Student: The target is an Fe-S oxidoreductase from Clostridium, possibly just one domain of it.

Target sequence: MKDILNFNDLIDALSECCLGEDVCKCCKNEKCLVGYCRKNLVTALKKDITIIDGAMKKIPLFDAKLFDEKSVIDAIGLTLCQCRNCSEYHNEDCIVNIFRSACEVILLGNPHEYEGSVLMYIKSIRKINDEIGCKIYDSYLKHKNSSDN

Starting minibinder: QRPYSLIRAQVLADLEIKPPEEAPKDGTVVFEPREPLTSKNRPRYKSKIEDGKVILTDPDTGNVYIVEHIDHNKLIVTVNGVKYLVKVVEPN

Predicted starting complex, target first:
């Protein structure tokens, strides 16, 4: 099955992660985990590229803001559904890896490498946090079922 | 809604587990996270939003944390009626 990236869907998914203007007072893209992902997705879309050199190293690991956990889990599930067999996982600065890694920082505190298949990835996340891993898998299945219909 | 981040959960747990040796007169505390972390053994808070504040309740202890965002690395956290200014500082 060929992977299908829809950057607008990914940007929309990130928009659900924010808690709203009255909670999140200031959004500085280079210092916000969600804002950083959106900036890179917009750049990737506008330039028709999938790799942004050095972007993984600039993920704002110390962003202290809170995000909507359910929406972040759903964002990861969406990326797994869109890019199950994509060779772009071989490059750490691939936009999909940057997106997933920023979400992992929100949920788990640190980026994680993709293990080469969705099931292996889920297994590795469950070792760190079983509940989060199971919820990501449920989200992946939900997105997969919608796209197959 | 369940707004939750493992980095923020670790900062809040550090406030609970290791209170500062010396509280500032104005109740201001600065924290530095020790490392980028895996989320082992952190409590899963119940959360809600009221008046632009995130209210977290630890279901095991009943402790309530009221979180107000100031900036990406600055929070006001109220723990049991005491306000703390929490600044997350990047390691060198």
């Amino acid at each position: 099955m060929k992977d299908i990236l829809n950057f607008n869907d990914l940007i929309d998914a990130l928009s659900e992660c924010c808690l709203g203007e009255d909670v999140c007072k200031c959004c500085k893209n280079e210092k916000c985990l969600v804002g950083y992902c959106r900036k890179n997705l917009v750049t990737a879309l506008k330039k028709d590229i999938t790799i942004i050199d050095g972007a993984m190293k600039k993920i704002p690991l110390f962003d202290a803001k809170l995000f909507d956990e359910k929406s972040v889990i759903d964002a990861i599930g969406l990326t797994l559904c869109q890019c199950r067999n994509c060779s772009e996982y071989h490059n750490e600065d691939c936009i999909v890896n940057i997106f997933r890694s920023a979400c992992e920082v929100i949920l788990l505190g640190n980026p994680h490498e993709y293990e080469g298949s969705v099931l292996m990835y889920i297994k590795s996340i469950r070792k760190i946090n079983d509940e989060i891993g199971c919820k990501i898998y449920d989200s992946y299945l939900k997105h997969k079922n919608s796209s197959d219909n | 809604q369940r707004p939750y981040s493992l980095i923020r959960a670790q900062v809040l747990a550090d406030l609970e587990i290791k209170p500062p040796e010396e509280a500032p007169k104005d109740g201001t505390v600065v924290f530095e996270p020790r490392e980028p972390l895996t989320s082992k053994n952190r409590p899963r808070y119940k959360s809600k939003i009221e008046d632009g504040k995130v209210i977290l309740t630890d279901p095991d202890t009943g402790n309530v944390y009221i979180v107000e965002h100031i900036d990406h690395n600055k929070l006001i956290v109220t723990v049991n009626g005491v306000k703390y200014l929490v600044k997350v500082v990047e390691p060198n």

Tutor: Every structure and binding outcome here is predicted by computation, not measured.

Student: Is the predicted effect of S5F+N73W on affinity positive, negative or null?

Tutor: Strongly negative, so the starting design remains the parent. In the binder's loops, Ser5 hydrogen-bonds to the backbone of target Ile106, and Asn73 grazes target Phe62 and Ala64. The variant has no reliable placement. Losing the serine hydroxyl or crowding in aromatic rings could explain that.

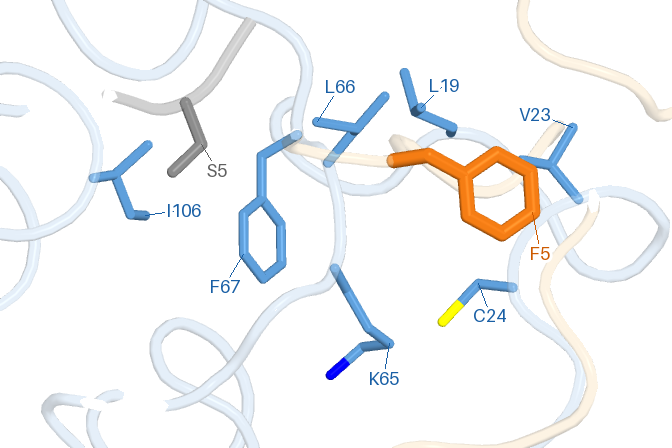
S5F overlaid on the parent's pose, with the old side chain gray, the new one orange, and target residues, including Leu66 and Ile106, blue. In every panel, a dashed line is a polar contact in that particular model; the text counts only contacts that most of the models share.

Student: True or false: L6M+R8Q changes predicted binding very little.

Tutor: False; it deteriorates sharply. In the binder's first helix, Leu6 rests against target Leu107, while Arg8 lies along target Ala64, Lys65 and Leu66 and hydrogen-bonds to the backbone of target Asp63 and Lys65. With flexible methionine and shorter, polar glutamine, no dependable complex emerges; either could be responsible.

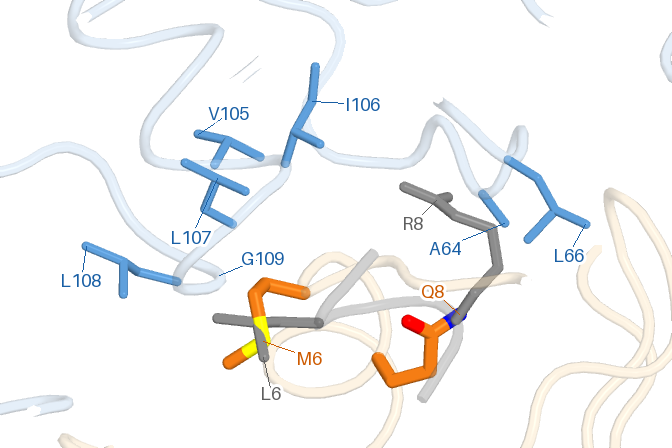
L6M+R8Q with target Ala64, Leu66 and Leu107.

Student: Is it correct that I49A+E90A is predicted to outperform the parent?

Tutor: Incorrect; it underperforms, and its position is uncertain. Binder Ile49, on the second strand, meets target Leu19 and Val23, and the binder's loop residue Glu90 leans on target Phe62. Alanine probably falls short of these hydrophobic partners.

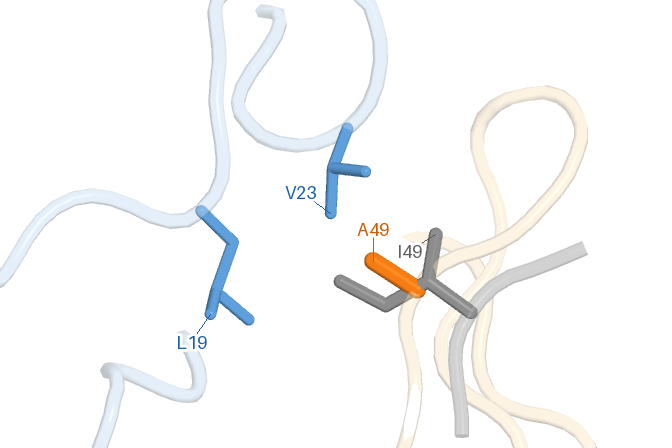
I49A with target Leu19 and Val23.

Student: Is predicted binding gained or reduced with R8L+H72E?

Tutor: Gained, making this the parent. Binder Leu8 gives up arginine's hydrogen bonds and touches only target Leu66, a good hydrophobic match. Like histidine, the binder's loop residue Glu72 contacts target Lys31 and pairs backbones with target Ala64; it also reaches target Asp63. Binder Ile49 loses target Leu19, but binder Arg2 now bonds with target Asp68 and Glu69, and binder Pro3 meets target Leu66. That better-seated N-terminus may explain the gain.

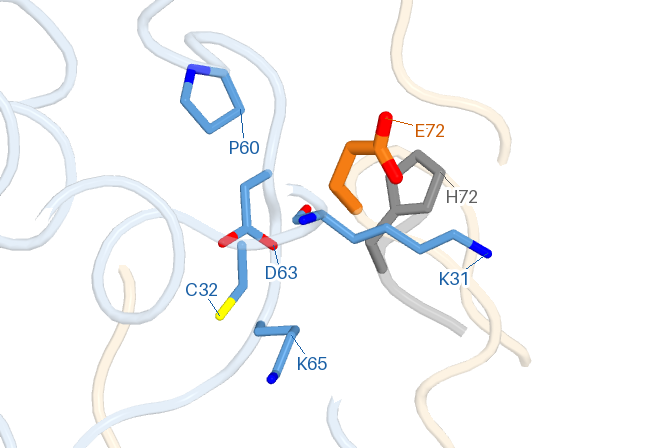
H72E with target Lys31 and Asp63.

Student: Would you expect L37R+E90R to destabilise the complex?

Tutor: Yes, probably severely; no trustworthy arrangement appears. In the parent's loops, Leu37 only brushes target Ile128, and Glu90 lies against target Phe62. Long, positive side chains may fit poorly beside these nonpolar residues.

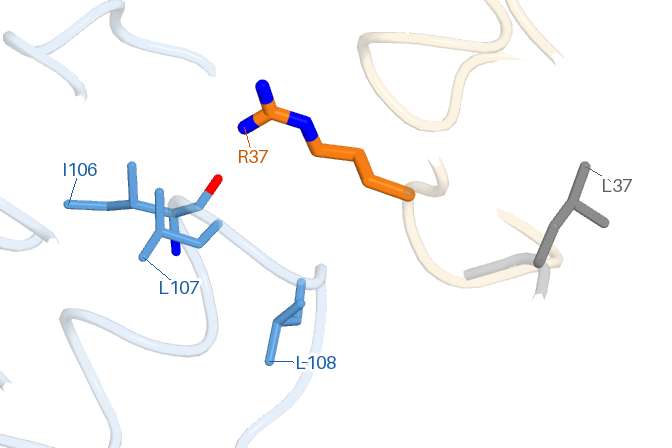
L37R overlaid on the parent's pose, with target Ile106, Leu107 and Leu108.

Student: Is the modelled effect of S5T+L75E positive, negative or null?

Tutor: Heavily negative, with no clear docking position. In this parent, Ser5 sits against target Leu66, and Leu75, on the fifth strand, covers target Ala64. Threonine adds just a methyl group, whereas glutamate puts charge into a nonpolar contact. I suspect the latter, though the pair cannot settle it.

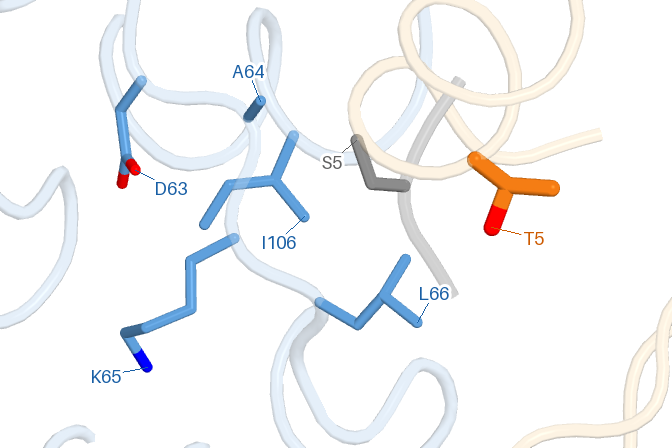
S5T with target Ala64, Leu66 and Ile106.

Student: True or false: E35P+N73I leaves computed binding much as it is.

Tutor: False; it falls steeply, and the placement becomes unreliable. Binder Glu35 has no lasting target contact and binder Asn73 merely skims target Phe62, so contacts don't explain this. Proline or branched isoleucine might distort their loops.

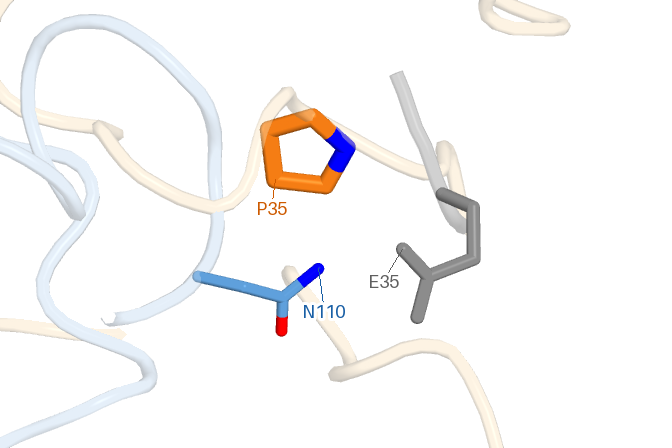
E35P overlaid on the parent's pose, with target Asn110.

Student: Is it correct that L6V+E72W beats the parent in predicted binding?

Tutor: Incorrect; it does far worse and finds no convincing fit. Binder Leu6 pairs backbones with target Ile106 and nestles against target Leu107 and Leu108, while binder Glu72 engages target Lys31, Asp63 and Ala64. Valine is less suited to a helix and tryptophan is bulky, so either might disturb the backbone pairing.

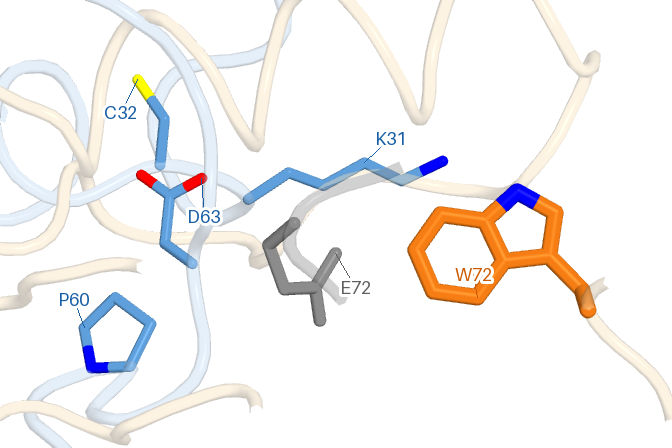
E72W overlaid on the parent's pose, with target Lys31 and Asp63.

Student: With R2K+L8I, is modelled binding gained or reduced?

Tutor: Gained, and both edits carry forward. Binder Lys2 keeps arginine's backbone hydrogen bonds to target Asp68 and Glu69 and its salt bridge to Glu69. It lies less closely against Glu69 but avoids the like charge of target Lys135. Binder Ile8 adds target Ala64 to its Leu66 contact, and binder Val88 also meets Ala64. Less repulsion and snugger packing may both help.

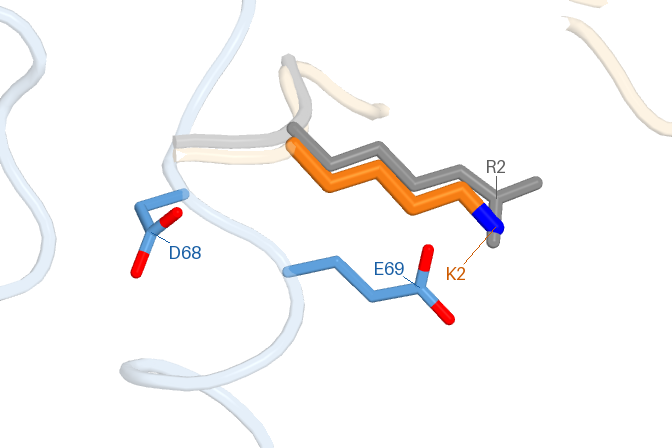
R2K with target Asp68 and Glu69.

Student: Would you expect E35D+K40R to destabilise the complex?

Tutor: Yes, likely by a lot, although both charges are preserved. The binder's loop residues Glu35 and Lys40 only graze target Phe62 and Ile128 respectively, and their replacements make no steady contact. Binder Leu6 also loses its backbone hydrogen bond with target Ile106, which may matter more.

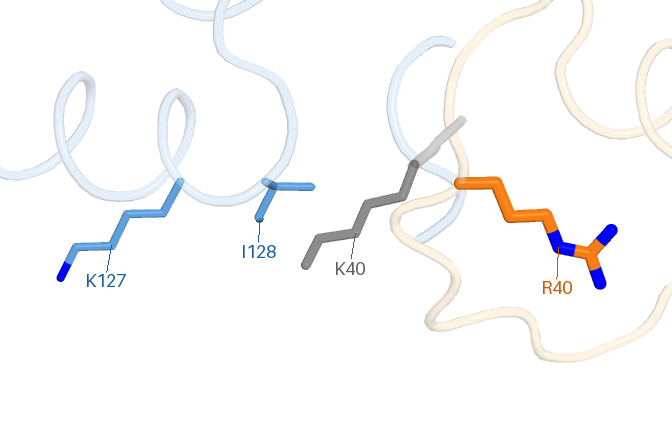
K40R with target Lys127 and Ile128.

Student: Is the predicted effect of I8L+G52Y positive, negative or null?

Tutor: Strongly negative. Binder Leu8 keeps target Leu66 but loses Ala64. The binder's loop residue Gly52 skims target Asp22, Val23 and Lys25; tyrosine presses on Asp22, and binder Tyr4 gains target Ile106. Since an earlier parent carries Leu8, I suspect the loop needs glycine's flexibility, but that is inference.

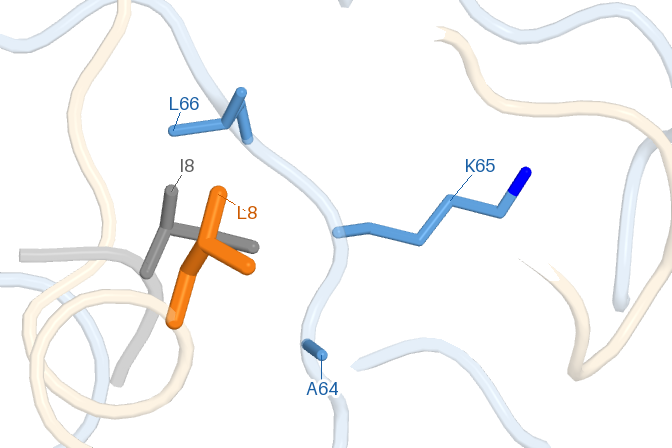
I8L with target Ala64, Lys65 and Leu66.

Student: True or false: E35K+E72H barely changes predicted binding.

Tutor: False; it improves, giving a new parent. In the outgoing parent, Glu72 touches target Lys28 and forms a salt bridge with target Lys31. Histidine loses both of those but still rests on Lys31 and restores the backbone hydrogen bond with target Ala64. Binder position 35 goes from brushing target Phe62 to no steady contact. The backbone bond may outweigh the salt bridge, though the charge reversal at 35 could contribute.

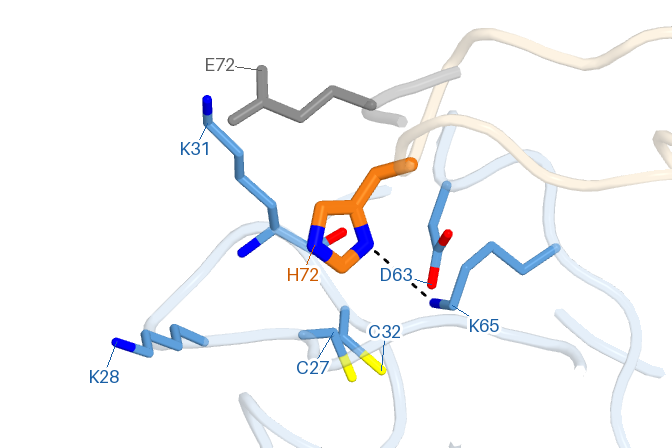
E72H with target Lys28, Lys31 and Asp63.

Student: Is it correct that L37I+R42I outperforms the parent in the predictions?

Tutor: Incorrect; it is on par, so the parent stays. Binder Ile37 keeps leucine's contact with target Gly109 and adds a backbone hydrogen bond to target Asn110. Replacing the binder's loop residue Arg42 removes salt bridges to target Glu69 and Glu131, but also repulsion from target Lys135. Binder Ser5 loses its hydrogen bond to the backbone of target Lys65, and binder Leu6 loses target Gly109. Gains and losses may cancel.

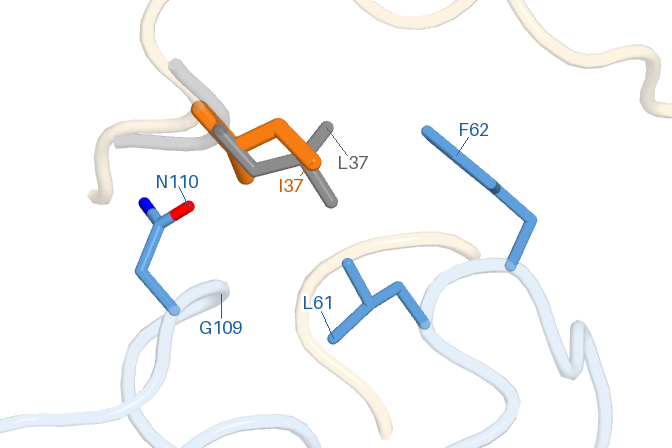
L37I with target Gly109 and Asn110.

Student: Is computed binding gained or reduced with K40V+D71E?

Tutor: Greatly reduced. Binder position 40 goes from no steady contact to grazing target Asn129, and position 71, on the binder's fourth strand, stops brushing target Lys65. Binder Ser5 again loses its hydrogen bond, but the previous candidate tolerates that, so the contacts leave this drop unexplained.

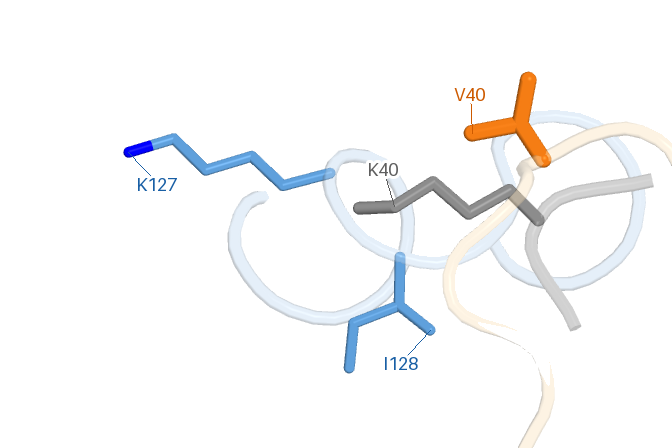
K40V with target Lys127 and Ile128.

Student: Would you expect P3W+H72I to destabilise the complex?

Tutor: Yes, probably badly; the binder has no dependable placement. Its Pro3 fits against target Leu19 and Leu66, where tryptophan may be too large. Branched isoleucine may also upset the backbone pairing of binder His72 with target Ala64.

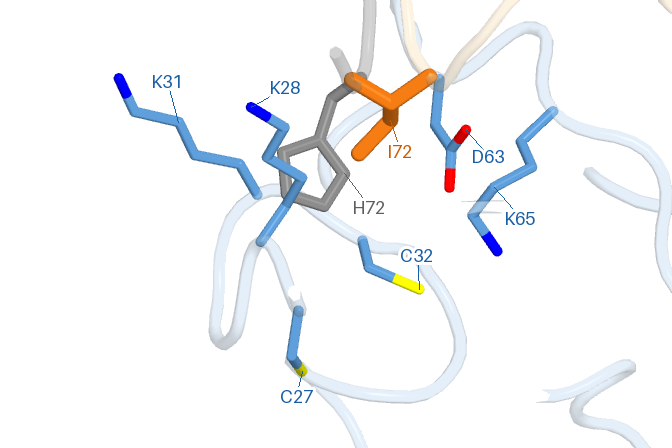
H72I with target Lys28, Lys31 and Asp63.

Student: Is the modelled effect of R42E+E90R positive, negative or null?

Tutor: Sharply negative, with no reliable complex. Glutamate at binder position 42 would face target Glu69 and Glu131, turning attraction into repulsion, which neutral isoleucine avoids. But E90R, beside target Phe62, also appears in an earlier poor candidate and could be the cause.

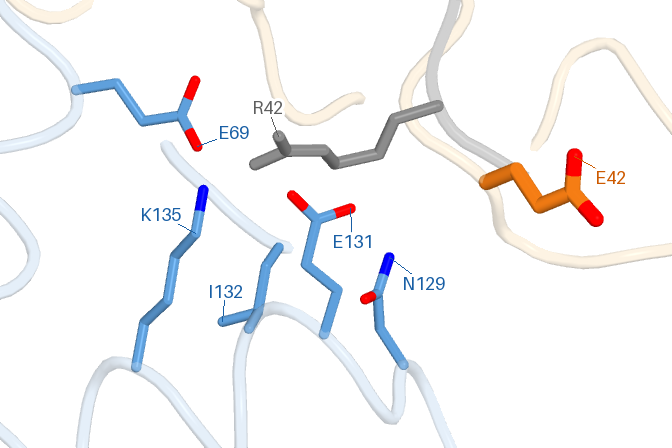
R42E overlaid on the parent's pose, with target Glu69, Glu131 and Lys135.

Student: True or false: L6H+I7L changes predicted binding very little.

Tutor: True, and the parent stays. Binder His6 keeps leucine's backbone bond with target Ile106 and its contacts with target Leu108 and Gly109. Next along the helix, Leu7 covers target Phe62 and Ala64 as isoleucine does. Binder His69 gains a hydrogen bond to the backbone of target Ala64, while binder Ser5 loses its bond to target Lys65. Position 6 apparently need not be strictly hydrophobic.

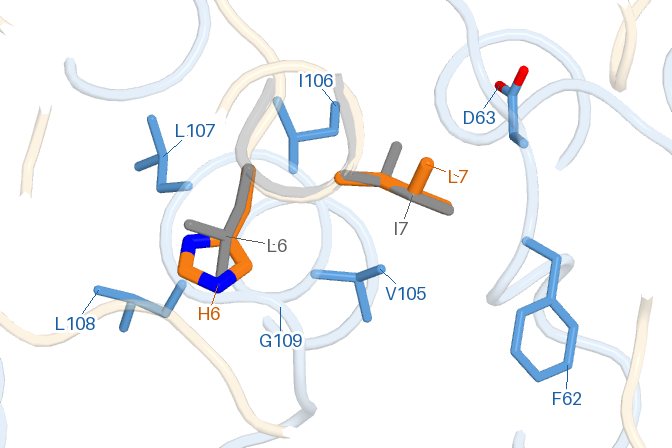
L6H+I7L with target Phe62, Ile106, Leu108 and Gly109.

Student: Which design is best overall?

Tutor: The current parent, which differs from the start by R2K+R8I+E35K, with His72 restored. It is predicted to bind far better, through a confidently modelled interface.

Final sequence: QKPYSLIIAQVLADLEIKPPEEAPKDGTVVFEPRKPLTSKNRPRYKSKIEDGKVILTDPDTGNVYIVEHIDHNKLIVTVNGVKYLVKVVEPN

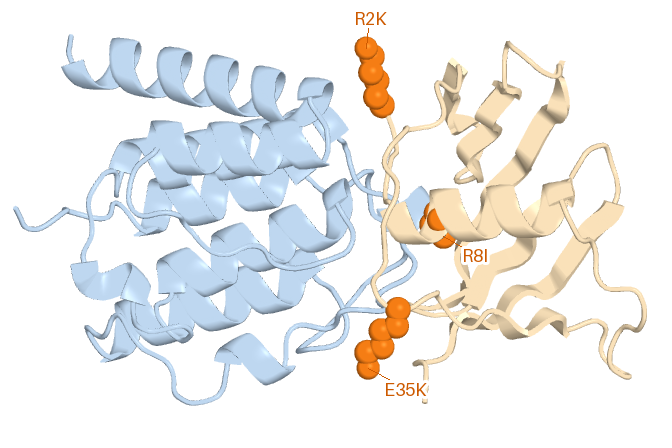
The final complex, with the target pale blue, the binder pale orange, and side chains that differ from the start as orange spheres.

Student: What does this target want from a binder?

Tutor: The predictions favor nonpolar cover for the target's loop at Phe62, Ala64 and Leu66. Binder Pro3, Ile7, Ile8, Pro33, Val54, Val67, Val88 and Pro91 supply it, while binder Ile49 covers target Val23.

They also favor backbone pairing: binder Lys2 with target Glu69, Tyr4 with target Phe67, Leu6 with target Ile106, and His72 with target Ala64. Binder His69 adds a hydrogen bond to the backbone of target Leu66. The favored binder side chains are lysine at 2, a small polar one at 5, leucine or histidine at 6, a branched hydrophobic one at 7 and 8, and histidine at 72. Binder Arg42 suits the target's glutamates but appears replaceable.

Edits always come in pairs here, so the cautions are tentative. The predictions disfavor large aromatics at binder positions 3, 5, 52 and 72, alanine at 49, glutamate at 42 or 75, and replacing Glu90. Even conservative edits at the interface's edge can carry a large predicted cost.